# Reading a nanobody interface with a DUF930 protein

A glutamate, flanked by other acidic side chains on a helix, marks the site studied here on a DUF930 domain-containing protein from the Rhizobium/Agrobacterium group. The binder is a nanobody (VHH). All structures and binding effects described are computed, and none has been measured.

Target sequence: MQKPLSIALLTAFSVLSFSVPSYAIDANVIRQLNQLAPEERLEQRCDIEAMERIAKEQKGMKPDKVIAYAFGDPDVAKDSIKASGAVFRSGGEWYRLKYKCQVAPTTLGIRNFDYKVGDKVPESQWAKHYLYD

Starting nanobody: EVQLVESGGGVVQPGGSLRLSCAASGFIFDVGSDYWYRQAAGIERELIASIFRSSNIYYADSVKGRFTISRDNSENTMYLQMNSLRAEDTGLYYCVKRFRGRGPFVIFATVWGQGTLVTVSS

Predicted complex (target, then binder):
């Protein structure tokens, strides 16, 4: 009577196969990104990933814009970016954001993406950081 | 609406220099990205230089070391200084400005100039 153990092992394994690291990106969006210079392409690809991850993982958030450099320029390498001074907009409000992102340059697939949502940006600071509705 | 006007194109001998200008007019709300593209006859447009944010600059390998992009924000004008020109640099040169689009699925609004012709010939 060994049937139950075999089934449990199969189900546990299937949970690992997945973590598809990123959403499939629309071919039209890839075409637009490929019109950009390499560093800007990297930044904007990672900004899209940030919006998608925050919408999926942060309750009540529906980001519609990310700016990687509102509170300082990101640190950029060939295929990776660390944006410590980023922001995103959700529900008409701006929030601080930090992210790290690595991109496969040929496919624009995400190899790694980590982020942390920070504090809401007070409206009194928006003009100083070029943040608008 | 934003409009772009190029100037400075012309005929020049190999080894010569030209300076292209791109004047922007209209409302410019968002800090955009500025680009120079060129197109030779029978070839797809080539991105040759760009500047974005405050000072991040890109050059295509075909022009690096010979061309310099710059921007005068007080005049809303972008420049391309072209030195050591070669016959292969002949083409129609466009300035382009891209703005972040509104909403999660709109990446850019793009405005193109009409182009200025550069001819490098002996």
């Amino acid at each position: 009577m060994q049937k139950p153990l075999s089934i449990a092992l199969l189900t546990a394994f299937s949970v690992l196969s997945f973590s598809v690291p990123s959403y499939a990106i629309d071919a039209n969006v890839i075409r637009q990104l490929n019109q950009l210079a390499p560093e800007e392409r990297l930044e904007q690809r990672c900004d899209i990933e940030a919006m998608e991850r925050i919408a999926k993982e942060q309750k009540g958030m529906k980001p519609d814009k990310v700016i990687a450099y509102a509170f300082g320029d990101p640190d950029v390498a060939k295929d990776s970016i660390k944006a410590s001074g980023a922001v995103f907009r959700s529900g008409g409000e701006w929030y601080r954001l930090k992210y790290k992102c690595q991109v496969a340059p040929t496919t624009l697939g995400i190899r790694n993406f980590d982020y942390k949502v920070g504090d809401k940006v007070p409206e009194s600071q928006w003009a100083k950081h070029y943040l608008y509705d | 609406e934003v409009q772009l006007v190029e100037s400075g194109g012309g005929v020049v001998q190999p080894g010569g220099s030209l300076r292209l200008s791109c004047a922007a007019s209209g409302f410019i709300f968002d800090v955009g990205s500025d680009y120079w593209y060129r197109q030779a006859a029978g070839i797809e447009r080539e991105l040759i230089a760009s500047i974005f944010r405050s000072s991040n600059i890109y050059y295509a390998d075909s022009v690096k070391g010979r061309f310099t992009i710059s921007r005068d924000n007080s005049e809303n004008t972008m420049y391309l200084q072209m030195n050591s020109l070669r016959a292969e640099d002949t083409g129609l040169y466009y300035c382009v400005k891209r703005f972040r689009g509104r909403g999660p699925f709109v990446i850019f609004a793009t405005v193109w100039g009409q182009g200025t012709l550069v001819t490098v010939s002996s």

Numbering is sequential along each chain, not by an antibody scheme. Residues belong to the nanobody unless assigned to the target. Each trial mutates the running best, initially the starting nanobody.

## Trial 1

What does D30P do in CDR1?

Result: It is predicted to strengthen binding greatly. The aspartate has no lasting partner, whereas proline rests against target Y130, plausibly offering that ring a nonpolar surface while stiffening the loop. Elsewhere, Y35 gains a hydrogen bond to the backbone of target A37, and R102 and G103 engage target D64. D30P is carried forward.

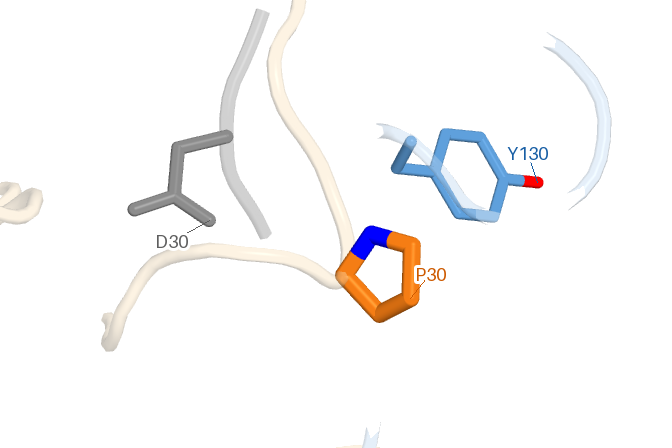
D30P beside target Y130, with the old side chain gray, the new one orange and the target blue. Throughout, dashed lines are the polar contacts of just the one model drawn; the discussion ignores those that don't recur across predictions.

## Trial 2

How does R53Q+N56R+R98T, spanning CDR2 and CDR3, fare?

Result: Binding is predicted to weaken sharply. Glutamine 53 stays against target Y69 but lacks arginine's salt bridges to target E39 and E43, and threonine 98 loses the hydrogen bond to target Q35. Although R56 pairs with target E39, the nanobody shifts position. No single mutation can be blamed, and none is kept.

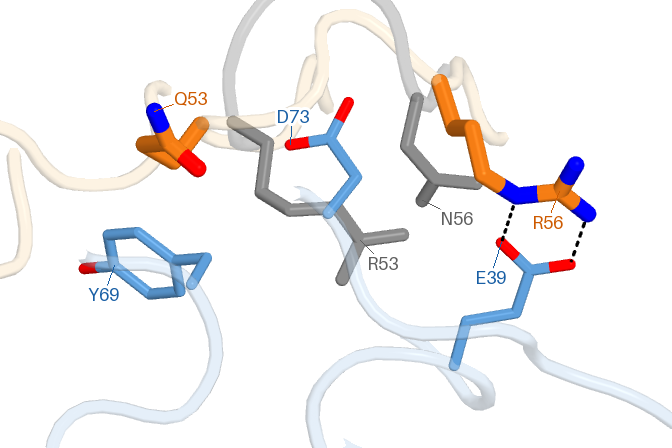
R53Q and N56R with target E39, Y69 and D73.

## Trial 3

What follows from R100H in CDR3?

Result: This mutation is predicted to weaken binding. Arginine forms salt bridges with target E43 and D47, while histidine lies against target K65 and I67. In this setting, the new contacts apparently do not repay the lost charge pairing. The running best stands.

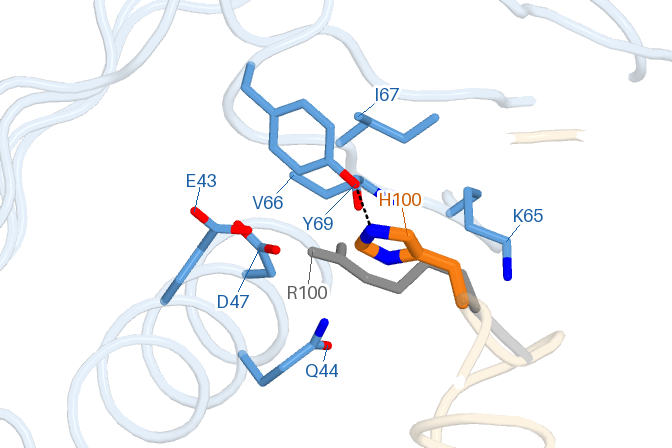
R100H with target E43, D47, K65 and I67.

## Trial 4

What is the effect of F108L in CDR3?

Result: A large weakening of binding is predicted. Phenylalanine sits against target Q32, Q35 and L36; with leucine, the nanobody cannot be placed reliably. The smaller side chain may cover too little of this surface, and F108 stays.

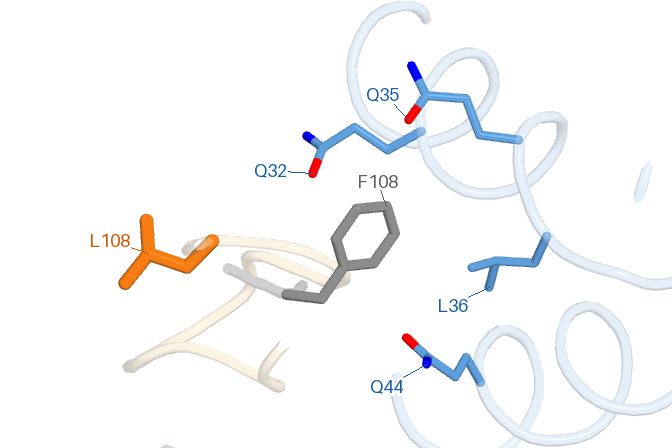
F108L with target Q32, Q35, L36 and Q44.

## Trial 5

What happens with R53G+R102Y+I107T, in CDR2 and CDR3?

Result: The set is predicted to weaken binding greatly and is dropped. It removes the arginines that pair with target E39, E43 and D64, along with the isoleucine lying against target L33 and I48. No dependable complex emerges, and the mutations' effects cannot be separated.

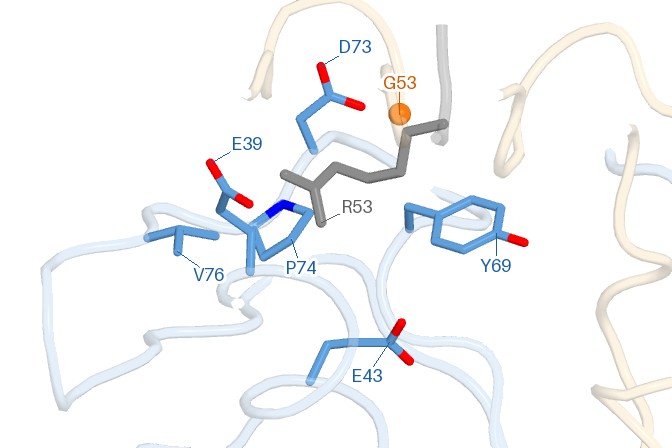
R53G with target E39, E43, Y69 and P74.

## Trial 6

What does adding a methyl group to CDR1, through G32A, do?

Result: It is predicted to weaken binding markedly, so it is set aside. Glycine only grazes target Y69, and alanine has no lasting contact. Y35 loses its hydrogen bond to the backbone of target A37, but the contacts do not fully explain so large an effect.

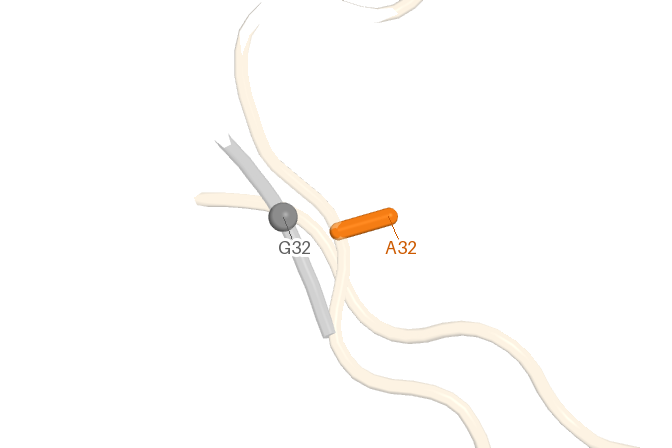
G32A, with no target residue near enough to draw.

## Trial 7

How does G32A+R100H+A109I, in CDR1 and CDR3, compare?

Result: Together these are predicted to strengthen binding. H100 trades arginine's salt bridges for hydrogen bonds to target K65 and Y69, and nestles against target I67 and Y132. F29 and G101 also reach target Y132. A32 only brushes the target, and I109 makes no lasting contact with it.

G32A and R100H are each unfavorable alone, so context matters. I109 might reshape CDR3 from within, but it is not tested by itself. All three mutations join D30P in the running best.

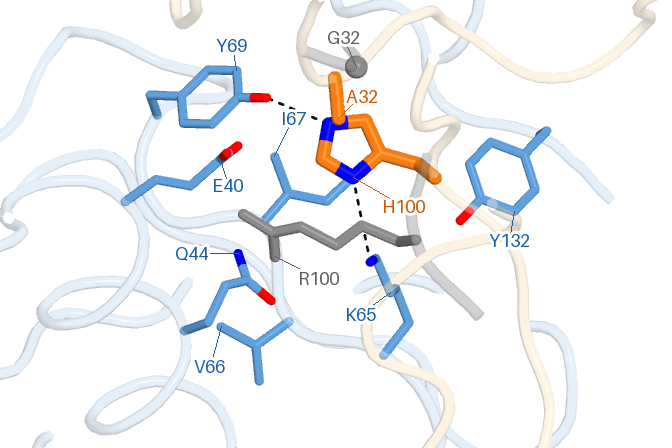
R100H and G32A with target E40, K65, I67, Y69 and Y132.

## Trial 8

What comes of G103K in CDR3?

Result: Binding is predicted to weaken greatly. Glycine skims target D64, yet lysine forms no salt bridge there. F29 and P30 lose contact with target Y132 and Y130, respectively, suggesting that a long side chain disturbs the arrangement of the loops. G103 stays.

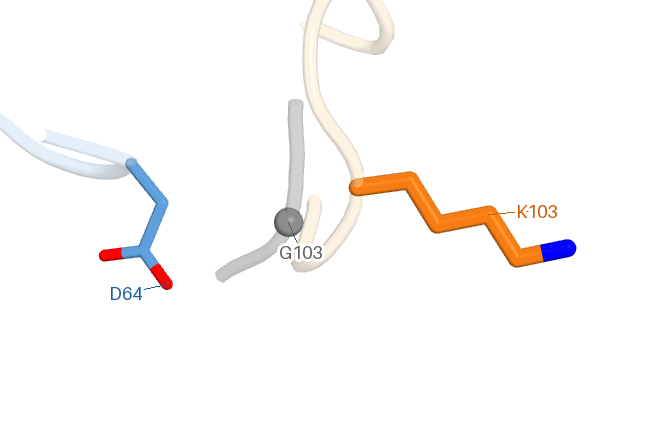
G103K near target D64.

## Trial 9

What does R98T+H100F+G101Y do within CDR3?

Result: The combination is predicted to weaken binding severely and is not kept. Its bound position is uncertain. Phenylalanine cannot reproduce histidine's hydrogen bonds to target K65 and Y69, threonine may fall short of target Q35, and tyrosine may crowd the glycine's place beside target Y132. Any of these could contribute.

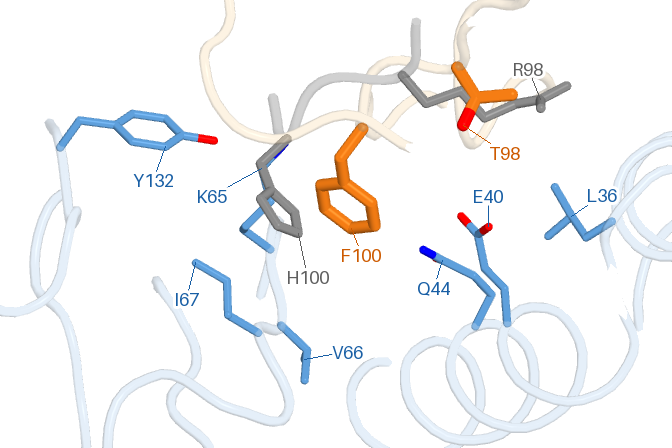
H100F and R98T with target L36, E40, K65, I67 and Y132.

## Trial 10

How does P30M in CDR1 fare?

Result: Methionine is predicted to weaken binding greatly, although it meets target Y130 and Y132 as proline does. Y35 parts from target A37, and H100 no longer lies against target Y69. Proline, which is retained, may therefore matter for backbone shape as well as contact.

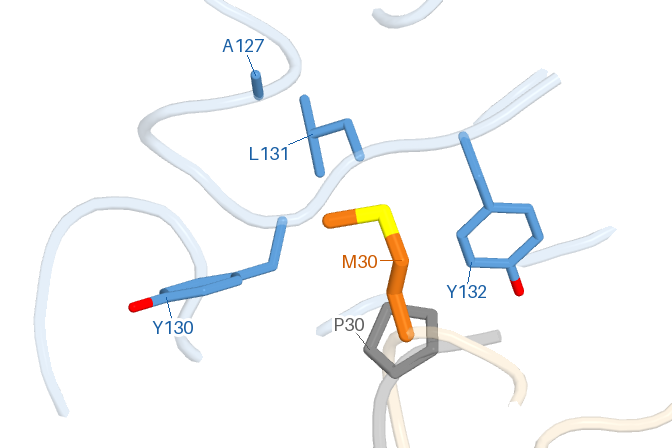
P30M with target A127, Y130, L131 and Y132.

## Trial 11

What changes with R98I in CDR3?

Result: A sharp weakening of binding is predicted. Arginine hydrogen-bonds to target Q35 and leans on target L36, while isoleucine merely grazes target E40. The nanobody moves, and H100 leaves target K65 and I67. Arginine's reach and polar tip seem to help seat CDR3, and R98 stays.

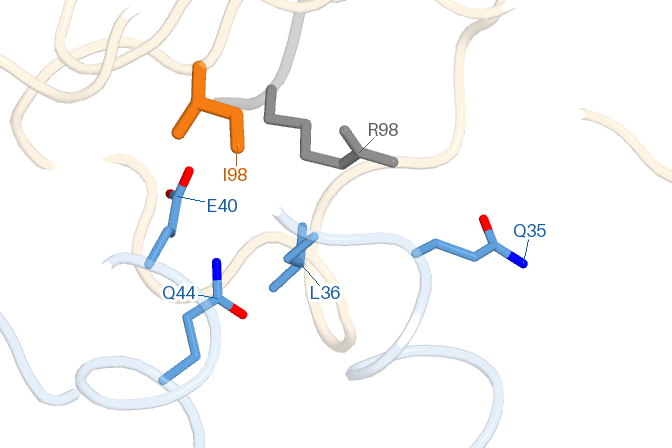
R98I with target Q35, L36, E40 and Q44.

## Trial 12

What does R53G do alone in CDR2?

Result: It is predicted to weaken binding greatly, leaving no trustworthy bound arrangement. Glycine can supply neither the salt bridges to target E39 and E43 nor the long side chain lying along target Y69 and P74. R53 appears to be an anchor and is kept.

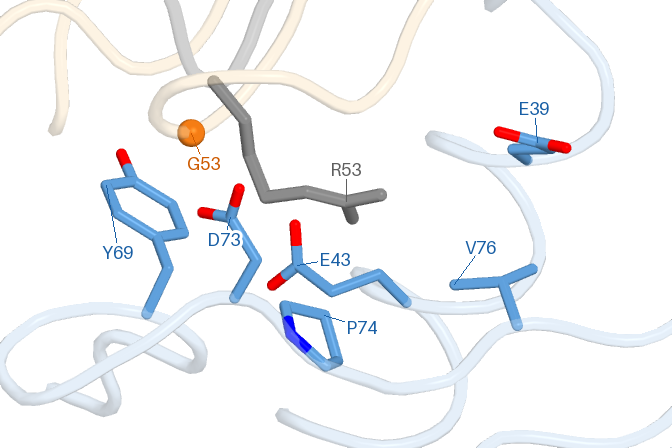
R53G with target E39, E43, Y69, D73 and P74.

## Trial 13

How does F52K, a positive charge in CDR2, affect the design?

Result: Binding is predicted to weaken severely. Phenylalanine lies across target E39 and E40, but the lysine variant cannot be positioned with confidence. Glutamates have nonpolar stems as well as charged tips, and a ring may fit those stems better. F52 remains.

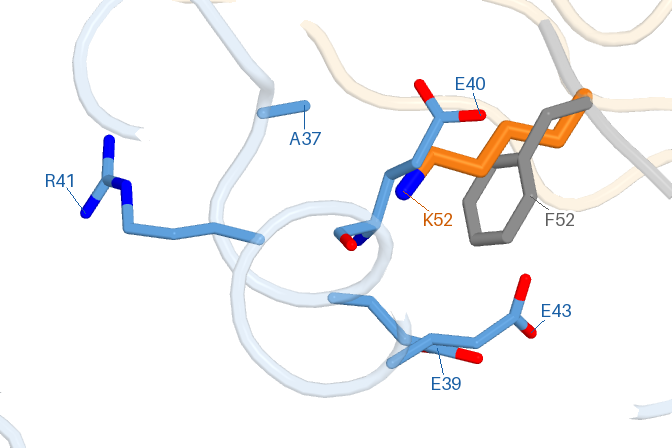
F52K with target E39, E40, R41 and E43.

## Trial 14

What about F52Y+H100Y+G103R, across CDR2 and CDR3?

Result: These mutations are predicted to weaken binding greatly and are discarded. Y52 adds hydrogen bonds to target E43 and Q44, Y100 bonds to target Q44 in place of K65, and R103, like glycine, only skims target D64. Meanwhile F29, P30 and G101 lose their contacts with target Y132, which may outweigh the gains.

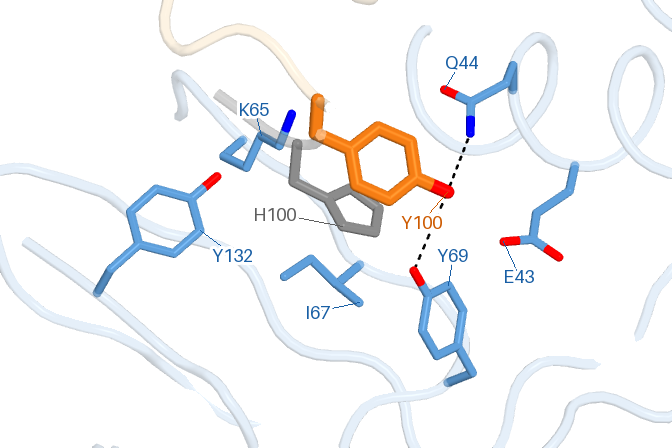
H100Y with target Q44, K65, Y69 and Y132.

## Trial 15

What happens when Y35R+F52I+R98G alters all three CDRs?

Result: Predicted binding weakens sharply. R35 still touches target L36 but lacks tyrosine's hydrogen bonds to target A37 and E40. I52 keeps target E40 while giving up E39, and G98 loses target Q35 and L36. The losses cluster along one stretch and may compound. The running best is unchanged.

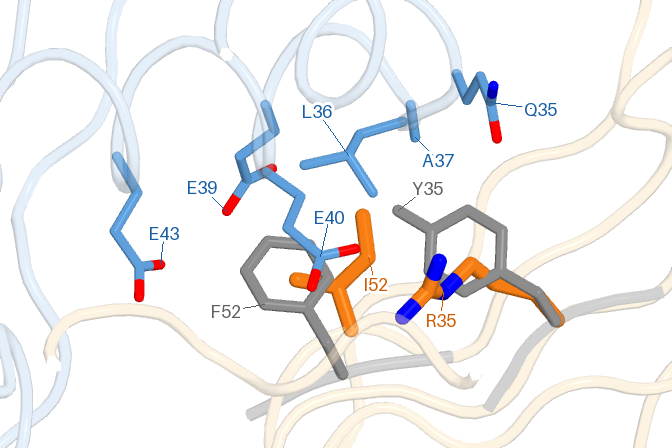
Y35R and F52I with target L36, A37, E39 and E40.

## Trial 16

How does F108M in CDR3 compare?

Result: It is predicted to weaken binding greatly. The ring now rests among target L36, E40 and Q44, where methionine finds no stable contact. Taken with F108L, this suggests that hydrophobicity is insufficient without the ring's shape. F108 is retained.

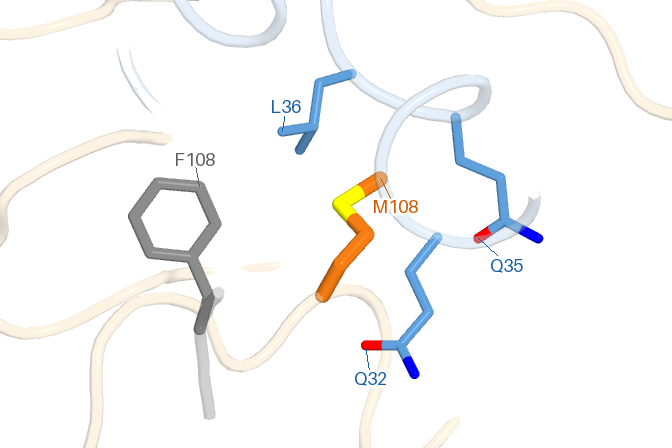
F108M with target Q32, Q35 and L36.

## Trial 17

What is the effect of N56I in CDR2?

Result: Binding is predicted to weaken. Isoleucine touches target E39 but cannot donate asparagine's hydrogen bond, probably leaving the carboxylate less well satisfied. A new salt bridge from R53 to target D73 does not make up the difference, and N56 stays.

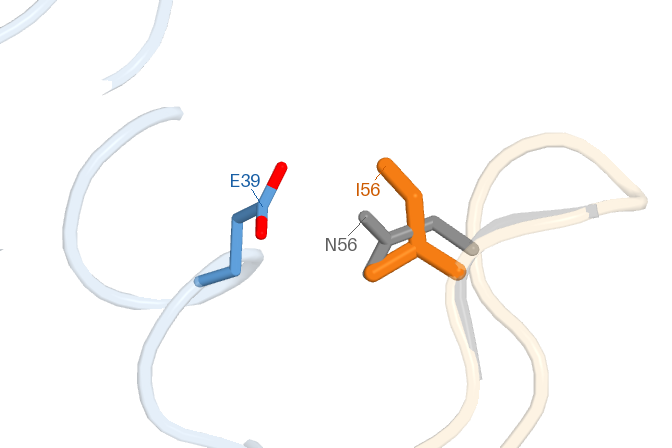
N56I beside target E39.

## Trial 18

What does G101E+R102N+V106K do in CDR3?

Result: The set is predicted to weaken binding greatly and is not adopted. N102 removes a positive charge from beside target R89 and hydrogen-bonds to target Q44 and V66. However, E101 loses glycine's backbone bond to target Y132, and F29 and Y35 also lose contacts. K106, like valine, hardly meets the target. These scattered losses may exceed any relief of repulsion.

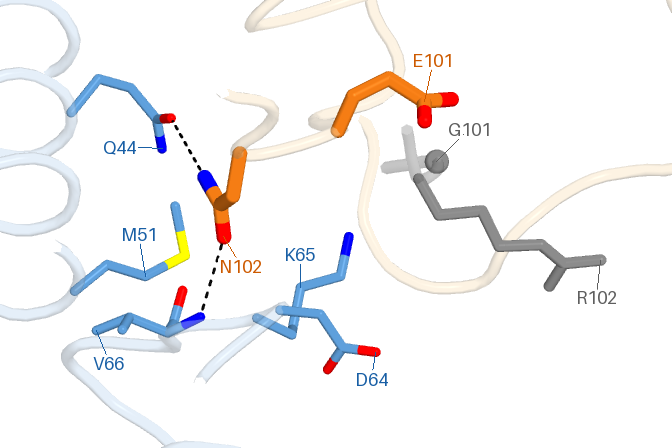
R102N and G101E with target Q44, M51, D64, K65 and V66.

## What this target wants from a binder

The overall best is the trial 7 design, D30P+G32A+R100H+A109I, which is predicted to bind far more strongly than the start.

Final nanobody: EVQLVESGGGVVQPGGSLRLSCAASGFIFPVASDYWYRQAAGIERELIASIFRSSNIYYADSVKGRFTISRDNSENTMYLQMNSLRAEDTGLYYCVKRFHGRGPFVIFITVWGQGTLVTVSS

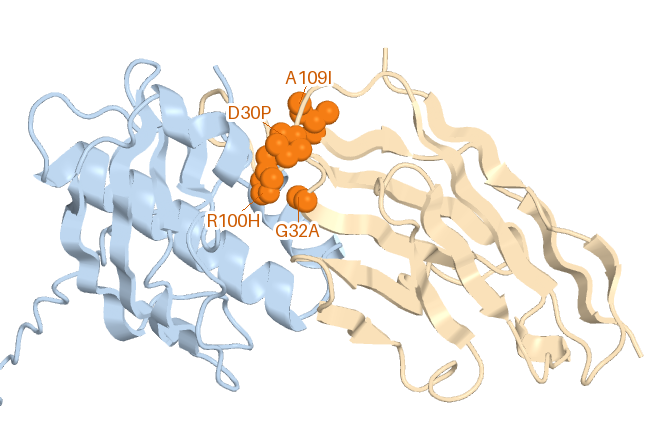
The final complex, with the target pale blue, the nanobody pale orange and the side chains of D30P+G32A+R100H+A109I as orange spheres.

At the target's acidic helix, the predictions favor mixed chemistry: arginine at 53 to pair with target E39 and E43, phenylalanine at 52 to lie over target E39 and E40, and a hydrogen-bond donor at 56. S33 and Y35 offer hydroxyls to target E40, though neither is tested alone.

Around target Q35 and L36, they favor a long, polar arginine at 98 and an aromatic ring at 108, with I107 covering target V29, L33 and I48 nearby. Toward target Y130 and Y132, they favor proline at 30. Histidine at 100 links target K65, Y69 and Y132, but is favored only in company with A32 and I109.

The predictions argue against shortening R53 or R98, replacing the rings at 52 or 108 with nonaromatic chains, putting a long side chain at 103, or adding positive charge merely because an acid is close. They favor judging each mutation across the whole interface, since a new local contact often comes with losses in another loop.